A binder for this site has to cover a largely hydrophobic surface, assembled from helix, loop and strand, while accommodating the charged side chains beside it. Burying nonpolar groups is favorable only if their shapes fit, and taking a charge out of water is costly unless it finds a partner. The target is a multi-sensor signal transduction histidine kinase from Stutzerimonas stutzeri, and the sequence shown may be a single domain of it.

Target sequence: MLVGCLQDVTEQQRREARLEDAEAFTRGIIDALPLAIGVVDGNGRLITANQVWMAGGNAPAALSGCKSLDYLARCRAATGDGFDAGARLADGIEALLAGTGDPFVFGYEHGRDGQRRAYQSSALLMSTLTRQVLVVHELLPVRQPVAMA

The starting design, a three-helix minibinder of 70 residues: PEDPDFDALSPAEYRRYIARVARELAALSRELRAAGRATPLEFAHFALREALRNPVRPREVLRALRRRFR

Structure prediction before any mutation:
């Protein structure tokens, strides 16, 4: 009943303020990292994503750039036509969540703006969070050609 | 360098301080990767653990990263 909620408003407002402060600090720290960082829970949901992840560009669009209710399904759906990084990532994350996999890293190439770009994706099971997987995406630097003589 | 008293900072001062820490974290990440001392995954994992342990002390997170990946 809305009336009962109004009687609790001050206490609820304080709880919300403390949660916002803790979230703002944690977000500030993870957004300070120069890496696309996401956390996937035991149901395959992307529950945390830093600003670098949300901005996109550190992975093909299917693998980052927005939160997803079923990140593993999204990764698998992006597989096909010679692009298998999504399935590899989903398989590795599922193995980590099941306790049968080890931390992993793999590289792959993908077309971007008319250039083939190299990417690296990696994941591990976080020891401080129950059944949550830390995922990191990175767009690798383009090797600069030697200046034309 | 020590963290300031955050209660004494305006919101704008706090944001500027966090932005400075972010630049230092970015530089450290690049340095450690170039030296082969930390992968991006290792760096991110340890940084998150330290931020959870020291939620109000960004300089302690930086110092812990430097110690861990020395």
């Amino acid at each position: 009943m809305l009336v009962g909620c109004l009687q609790d408003v001050t206490e609820q407002q304080r709880r919300e303020a403390r949660l916002e402060d803790a979230e703002a600090f944690t977000r500030g720290i993870i957004d300070a990292l120069p890496l696309a960082i996401g956390v996937v829970d035991g149901n395959g949901r992307l529950i945390t994503a830093n600003q670098v992840w949300m901005a996109g560009g550190n992975a093909p669009a299917a693998l980052s750039g927005c939160k997803s209710l079923d990140y593993l399904a999204r990764c698998r759906a992006a597989t096909g036509d010679g692009f298998d990084a999504g399935a590899r990532l989903a398989d590795g994350i599922e193995a980590l969540l099941a306790g049968t996999g080890d931390p992993f890293v793999f590289g792959y190439e993908h077309g971007r703006d008319g250039q083939r770009r190299a990417y690296q994706s990696s994941a591990l099971l976080m020891s401080t969070l129950t059944r949550q997987v830390l995922v990191v995406h990175e767009l690798l630097p383009v090797r600069q050609p030697v200046a034309m003589a | 360098p020590e963290d300031p008293d955050f209660d004494a900072l305006s919101p704008a001062e706090y944001r500027r301080y966090i932005a400075r820490v972010a630049r230092e974290l970015a530089a450290l990440s690049r340095e450690l990767r170039a030296a082969g001392r930390a992968t991006p995954l290792e760096f991110a994992h340890f940084a998150l653990r330290e931020a959870l342990r020291n939620p109000v002390r960004p300089r302690e997170v930086l110092r812990a990263l430097r110690r861990r990946f020395r």

Every structure and binding outcome here is computed, and none is measured. Each variant makes one change to the binder and is compared with the incumbent, the best design so far.

The first variant changes asparagine 54 to leucine, at a loop position with no lasting target contact. It yields a binder predicted to be equivalent to the incumbent, so the starting design stays. Leucine finds no steady partner either, which probably explains the tie.

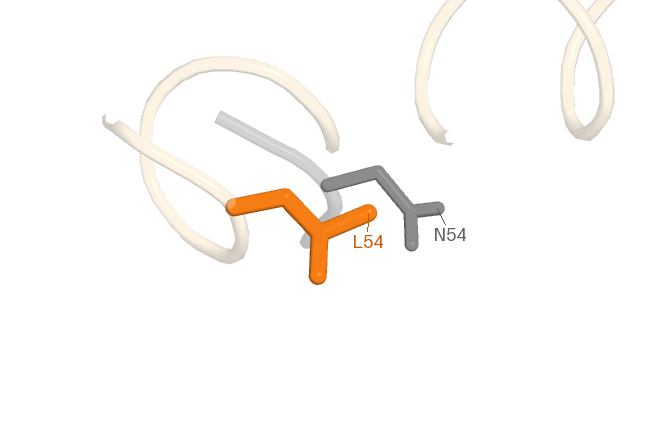
Asparagine 54 to leucine, with the old side chain gray and the new one orange; target residues are blue in the close-ups, but none is near enough to appear here. Dashes in these pictures mark polar contacts in a single prediction; the description keeps to bonds found in a majority of the models.

Histidine 45 to phenylalanine replaces a helix 2 residue that rests against target Leu124 and Leu134. Think of it as a downgrade to predicted binding. The variant cannot be placed reliably on the target, so the reason is uncertain, but histidine's smaller ring or its polarity may matter.

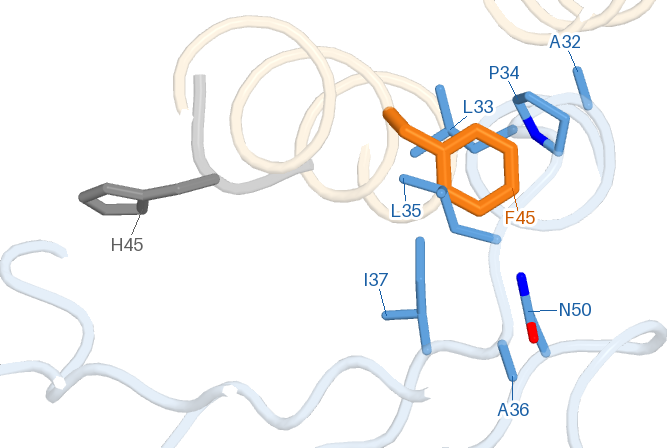
Histidine 45 to phenylalanine, drawn with target residues including Leu33, Leu35 and Ile37.

Arginine 57 to isoleucine alters another loop residue that has no consistent target partner. In summary, the prediction is a neutral change, and arginine stays. Isoleucine also fails to engage the target, so its hydrophobic surface presumably has nothing to bury.

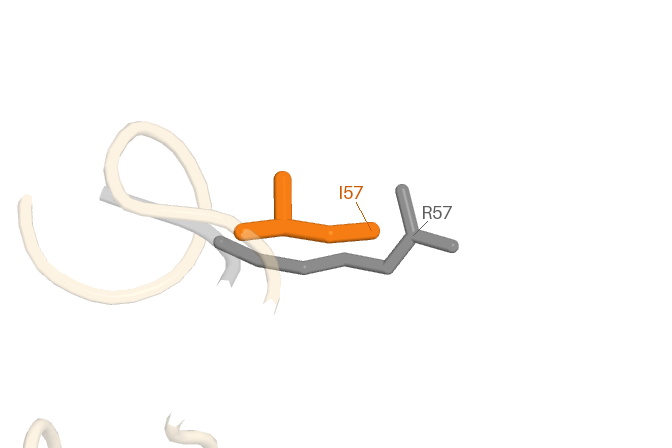
Arginine 57 to isoleucine, with no target residue close enough to draw.

Leucine 41 to aspartate affects a helix 2 side chain seated on target strand residues Ser122, Ala123, Leu124, Leu134 and Val136. Against the target, this variant shows a large loss in predicted affinity. No dependable bound arrangement emerges. A carboxylate would probably pay heavily for shedding water on this mostly nonpolar patch.

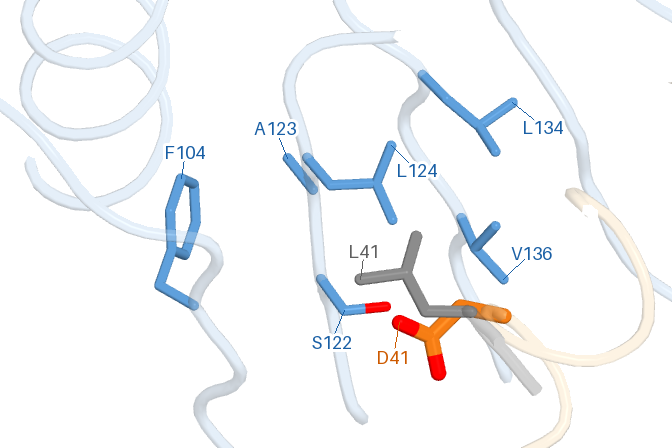
Leucine 41 to aspartate, with target Ser122, Ala123, Leu124, Leu134 and Val136.

Arginine 49 to glutamate reverses a charge on helix 2, where the arginine makes no sustained target contact. It yields modelled binding on a par with the incumbent's and is not kept. Glutamate makes no such contact either, suggesting that the sign of this charge matters little.

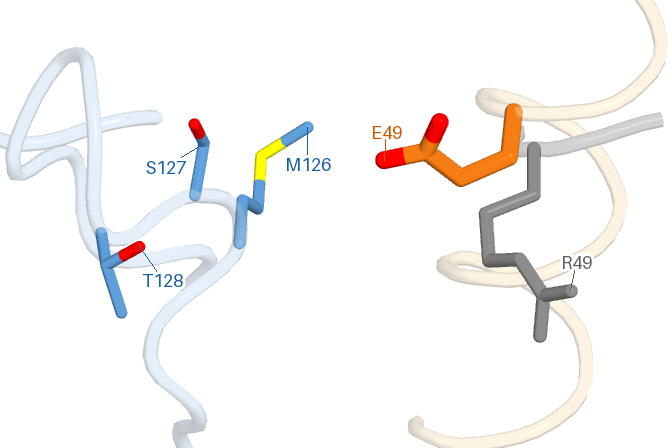
Arginine 49 to glutamate, near target Met126, Ser127 and Thr128.

Tyrosine 14 to leucine removes a helix 1 ring that only grazes target Phe25. It is best regarded as neutral for predicted binding, and tyrosine stays. Leucine lies against target Asp21, but a hydrocarbon probably has little to offer that carboxylate.

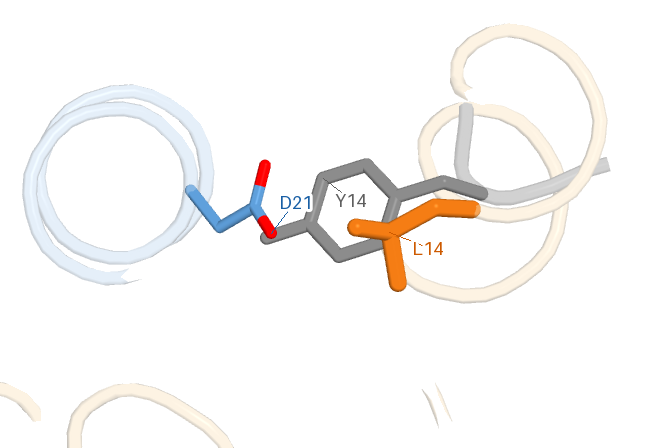
Tyrosine 14 to leucine, beside target Asp21.

Arginine 57 to valine returns to the loop arginine that lacks a steady contact. The computed verdict is a neutral change, leaving the starting design in place. Valine, like isoleucine, forms no lasting contact, so this position appears to lie outside the interface.

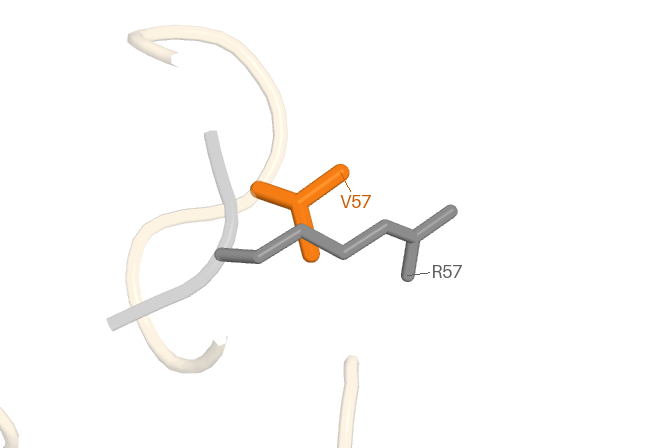
Arginine 57 to valine, with no target residue within drawing range.

Alanine 44 to valine enlarges a helix 2 residue that lightly brushes target Leu33, Leu35, Ile37, Leu134 and Val136. The variant registers a gain in predicted affinity and becomes the incumbent. Valine packs against target Ile37 and Leu134, and its two extra methyl groups probably fill hydrophobic space that alanine leaves empty.

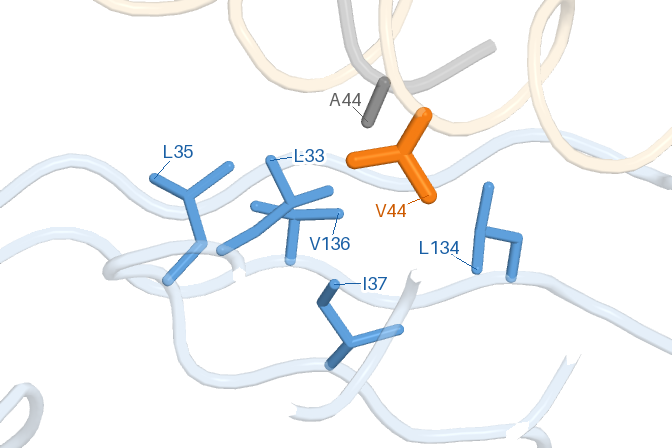
Alanine 44 to valine, among target Leu33, Leu35, Ile37, Leu134 and Val136.

Histidine 45 to tyrosine changes a residue that, in this incumbent, leans on target Leu124. It yields a binder predicted to be far looser, with no trustworthy placement on the target. Since phenylalanine also loses, the likely lesson is that a larger aromatic ring does not suit this spot.

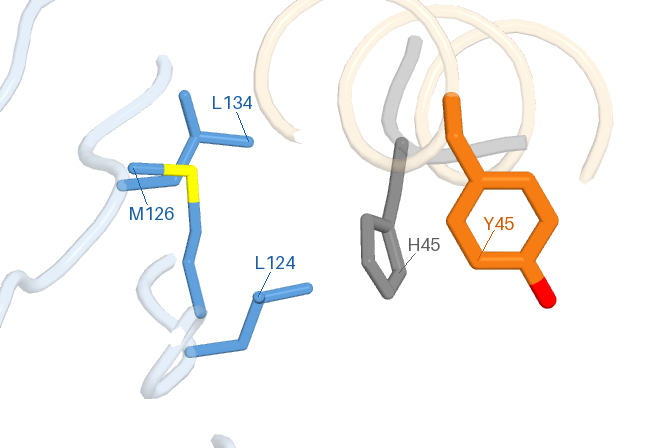
Histidine 45 to tyrosine, with target Leu124, Met126 and Leu134.

Phenylalanine 43 to methionine puts a flexible chain in place of a helix 2 ring that lies on target Leu33. Count it as a downgrade to modelled binding. Methionine only skims target Leu33 and Leu35, although binder Ala26 gains contact with target Ala32. The added flexibility may carry a cost that these contacts do not repay.

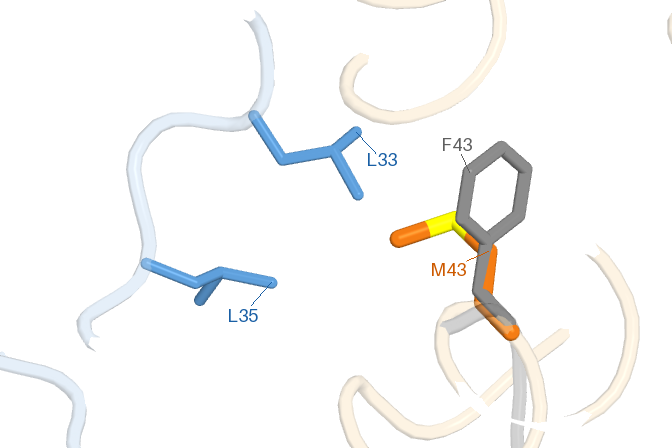
Phenylalanine 43 to methionine, beside target Leu33 and Leu35.

Leucine 41 to arginine again replaces the side chain covering target Ser122, Ala123, Leu124, Leu134 and Val136. The prediction amounts to a large setback. Arginine keeps only Ser122 from that set and reaches target Val105, while binder Val44 picks up target Leu33. The long, charged side chain seems to abandon the hydrophobic patch.

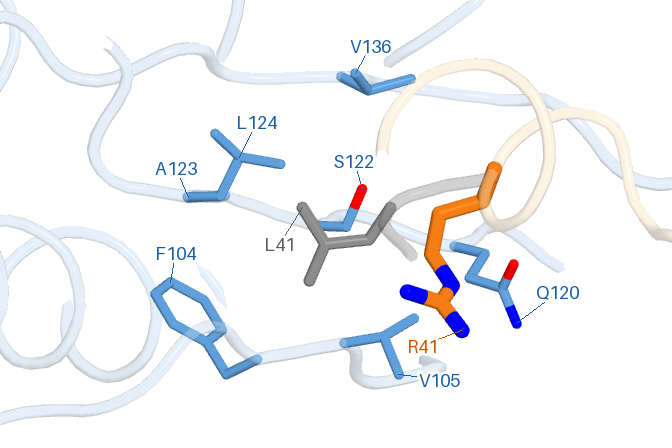
Leucine 41 to arginine, with target residues including Val105, Ser122, Leu124 and Val136.

Leucine 41 to phenylalanine offers the same strand patch an aromatic ring. Computed affinity for the target falls sharply. The ring retains target Ser122, Ala123, Leu124 and Val136 but loses Leu134. Elsewhere, binder Ala22, Ala26 and Val44 gain target Gly28, Ala32 and Leu33, respectively. The contacts alone hardly explain so large a loss, but leucine's shape seems to matter as well as its hydrophobicity.

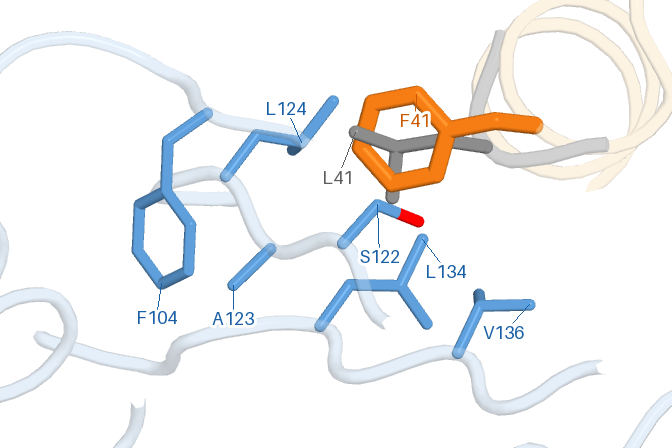
Leucine 41 to phenylalanine, with target Ser122, Ala123, Leu124, Leu134 and Val136.

Phenylalanine 43 to leucine exchanges the ring resting on target Leu33 for a branched side chain. It yields a binder expected to match the incumbent, so phenylalanine stays. Leucine scarcely reaches target Leu33, but binder Leu25 and Val44 now meet that residue, and Val44 also meets target Val136. These neighbors may compensate in a way they do not for methionine.

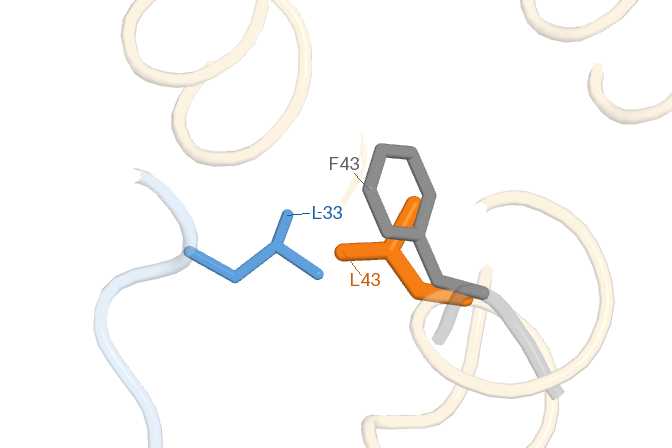
Phenylalanine 43 to leucine, beside target Leu33.

Leucine 25 to isoleucine moves the branch point of a helix 1 side chain that touches target Ile29. Think of this as an upgrade to predicted binding, carried forward with Val44. Isoleucine contacts both Phe25 and Ile29 of the target. Binder Ile18 gains target Ala24 and binder Ala22 gains target Gly28 and Ile29, while binder Phe43 loses target Leu33. The new shape may let helix 1 settle closer to the target helix.

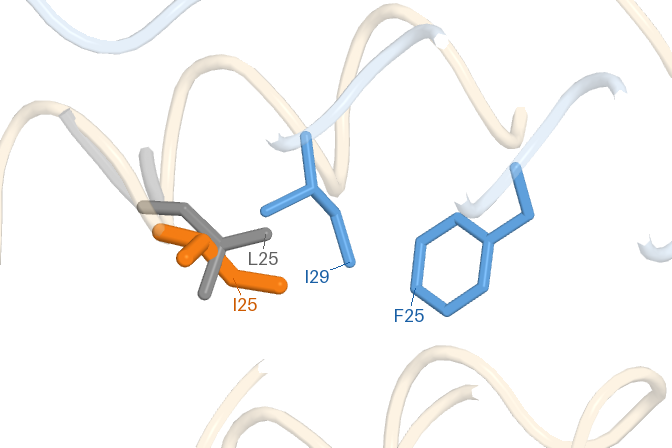
Leucine 25 to isoleucine, with target Phe25 and Ile29.

Tyrosine 14 to arginine replaces a ring that now sits against target Asp21. The computed result is an improvement, and this variant becomes the incumbent. Arginine forms a salt bridge with Asp21. Binder Phe6 and Ile18 also gain that aspartate, and binder Arg15 gains target Ala24, though binder Val21 loses target Phe25. Charge pairing is the likely benefit, consistent with the neutral result for leucine here in the starting design.

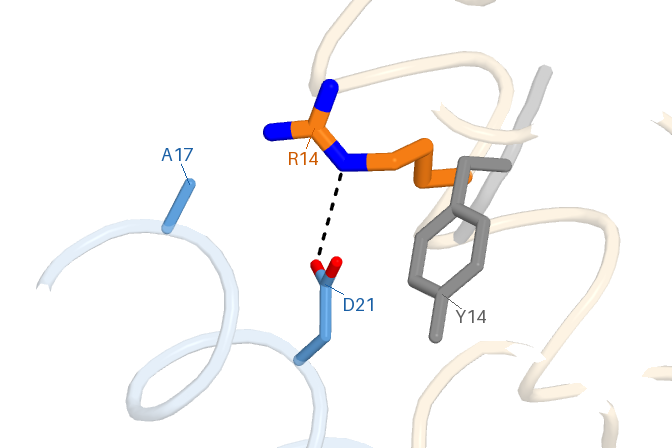
Tyrosine 14 to arginine, with target Ala17 and Asp21.

Alanine 47 to phenylalanine adds bulk at a helix 2 position in faint contact with target Ile29. The variant shows a loss in predicted affinity. The ring reaches target Phe25, Thr26, Ile29 and Ile30, but binder Arg15, Ile18 and Ala22 lose target Ala24, Asp21 and Gly28, respectively. It may act as a wedge that lifts helix 1.

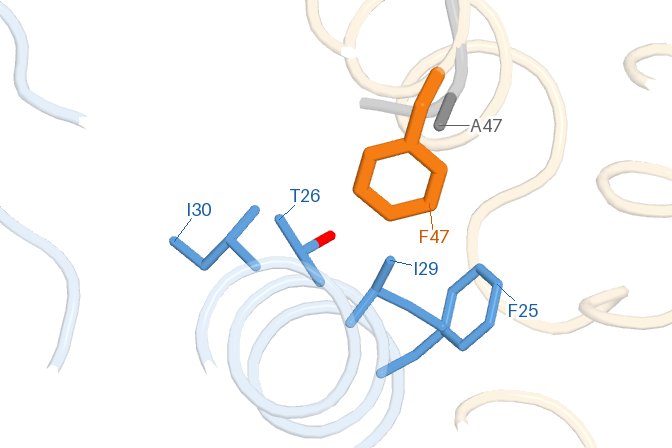
Alanine 47 to phenylalanine, among target Phe25, Thr26, Ile29 and Ile30.

Proline 40 to asparagine changes a helix 2 residue nestled against target Leu35. It yields predicted binding equivalent to the incumbent's, and proline stays. Asparagine keeps that contact and hydrogen bonds to target Glu138, while binder His45 gains target Met126. The new hydrogen bond may do little more than replace bonds to water.

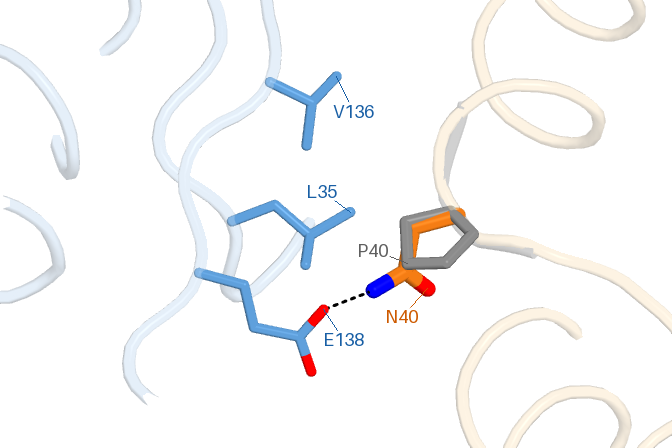
Proline 40 to asparagine, with target Leu35, Val136 and Glu138.

The best design overall combines alanine 44 to valine, leucine 25 to isoleucine and tyrosine 14 to arginine. It is predicted to bind far better than the start, and its interface is modelled with confidence.

Final sequence: PEDPDFDALSPAERRRYIARVAREIAALSRELRAAGRATPLEFVHFALREALRNPVRPREVLRALRRRFR

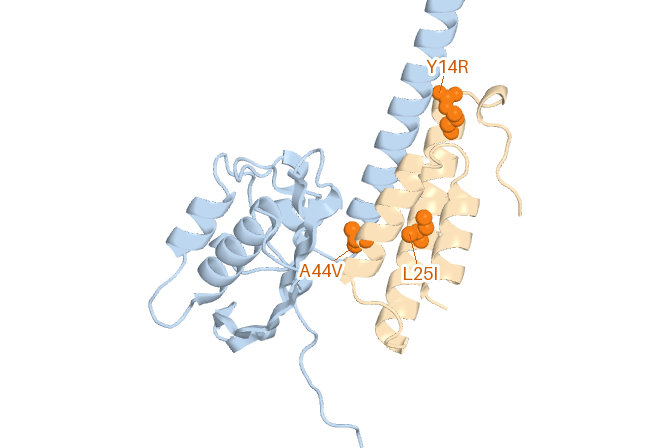
The final complex, with the target pale blue, the binder pale orange and the side chains that differ from the start as orange spheres.

The predictions favor a core of closely fitted, branched aliphatic side chains. Binder Leu41 covers target Ser122, Ala123, Leu124 and Leu134, binder Val44 meets target Ile37 and Leu134, and binder Ile25 spans target Phe25 and Ile29. Alongside them, histidine is preferred at binder position 45, and phenylalanine or leucine serves at 43. Charged target residues are matched with opposite charges, with the clearest support for binder Arg14 at target Asp21. The final model also pairs binder Asp7, Arg15 and Arg33 with target Arg18, Asp21 and Glu138, respectively, though no variant tests those bridges.

The predictions argue against a charge or an aromatic ring at binder position 41, larger rings at 45, methionine at 43 and phenylalanine at 47. The changes tried at 40, 49, 54 and 57 make little difference. Added bulk is favored where it appears to fill a gap without displacing the neighboring contacts.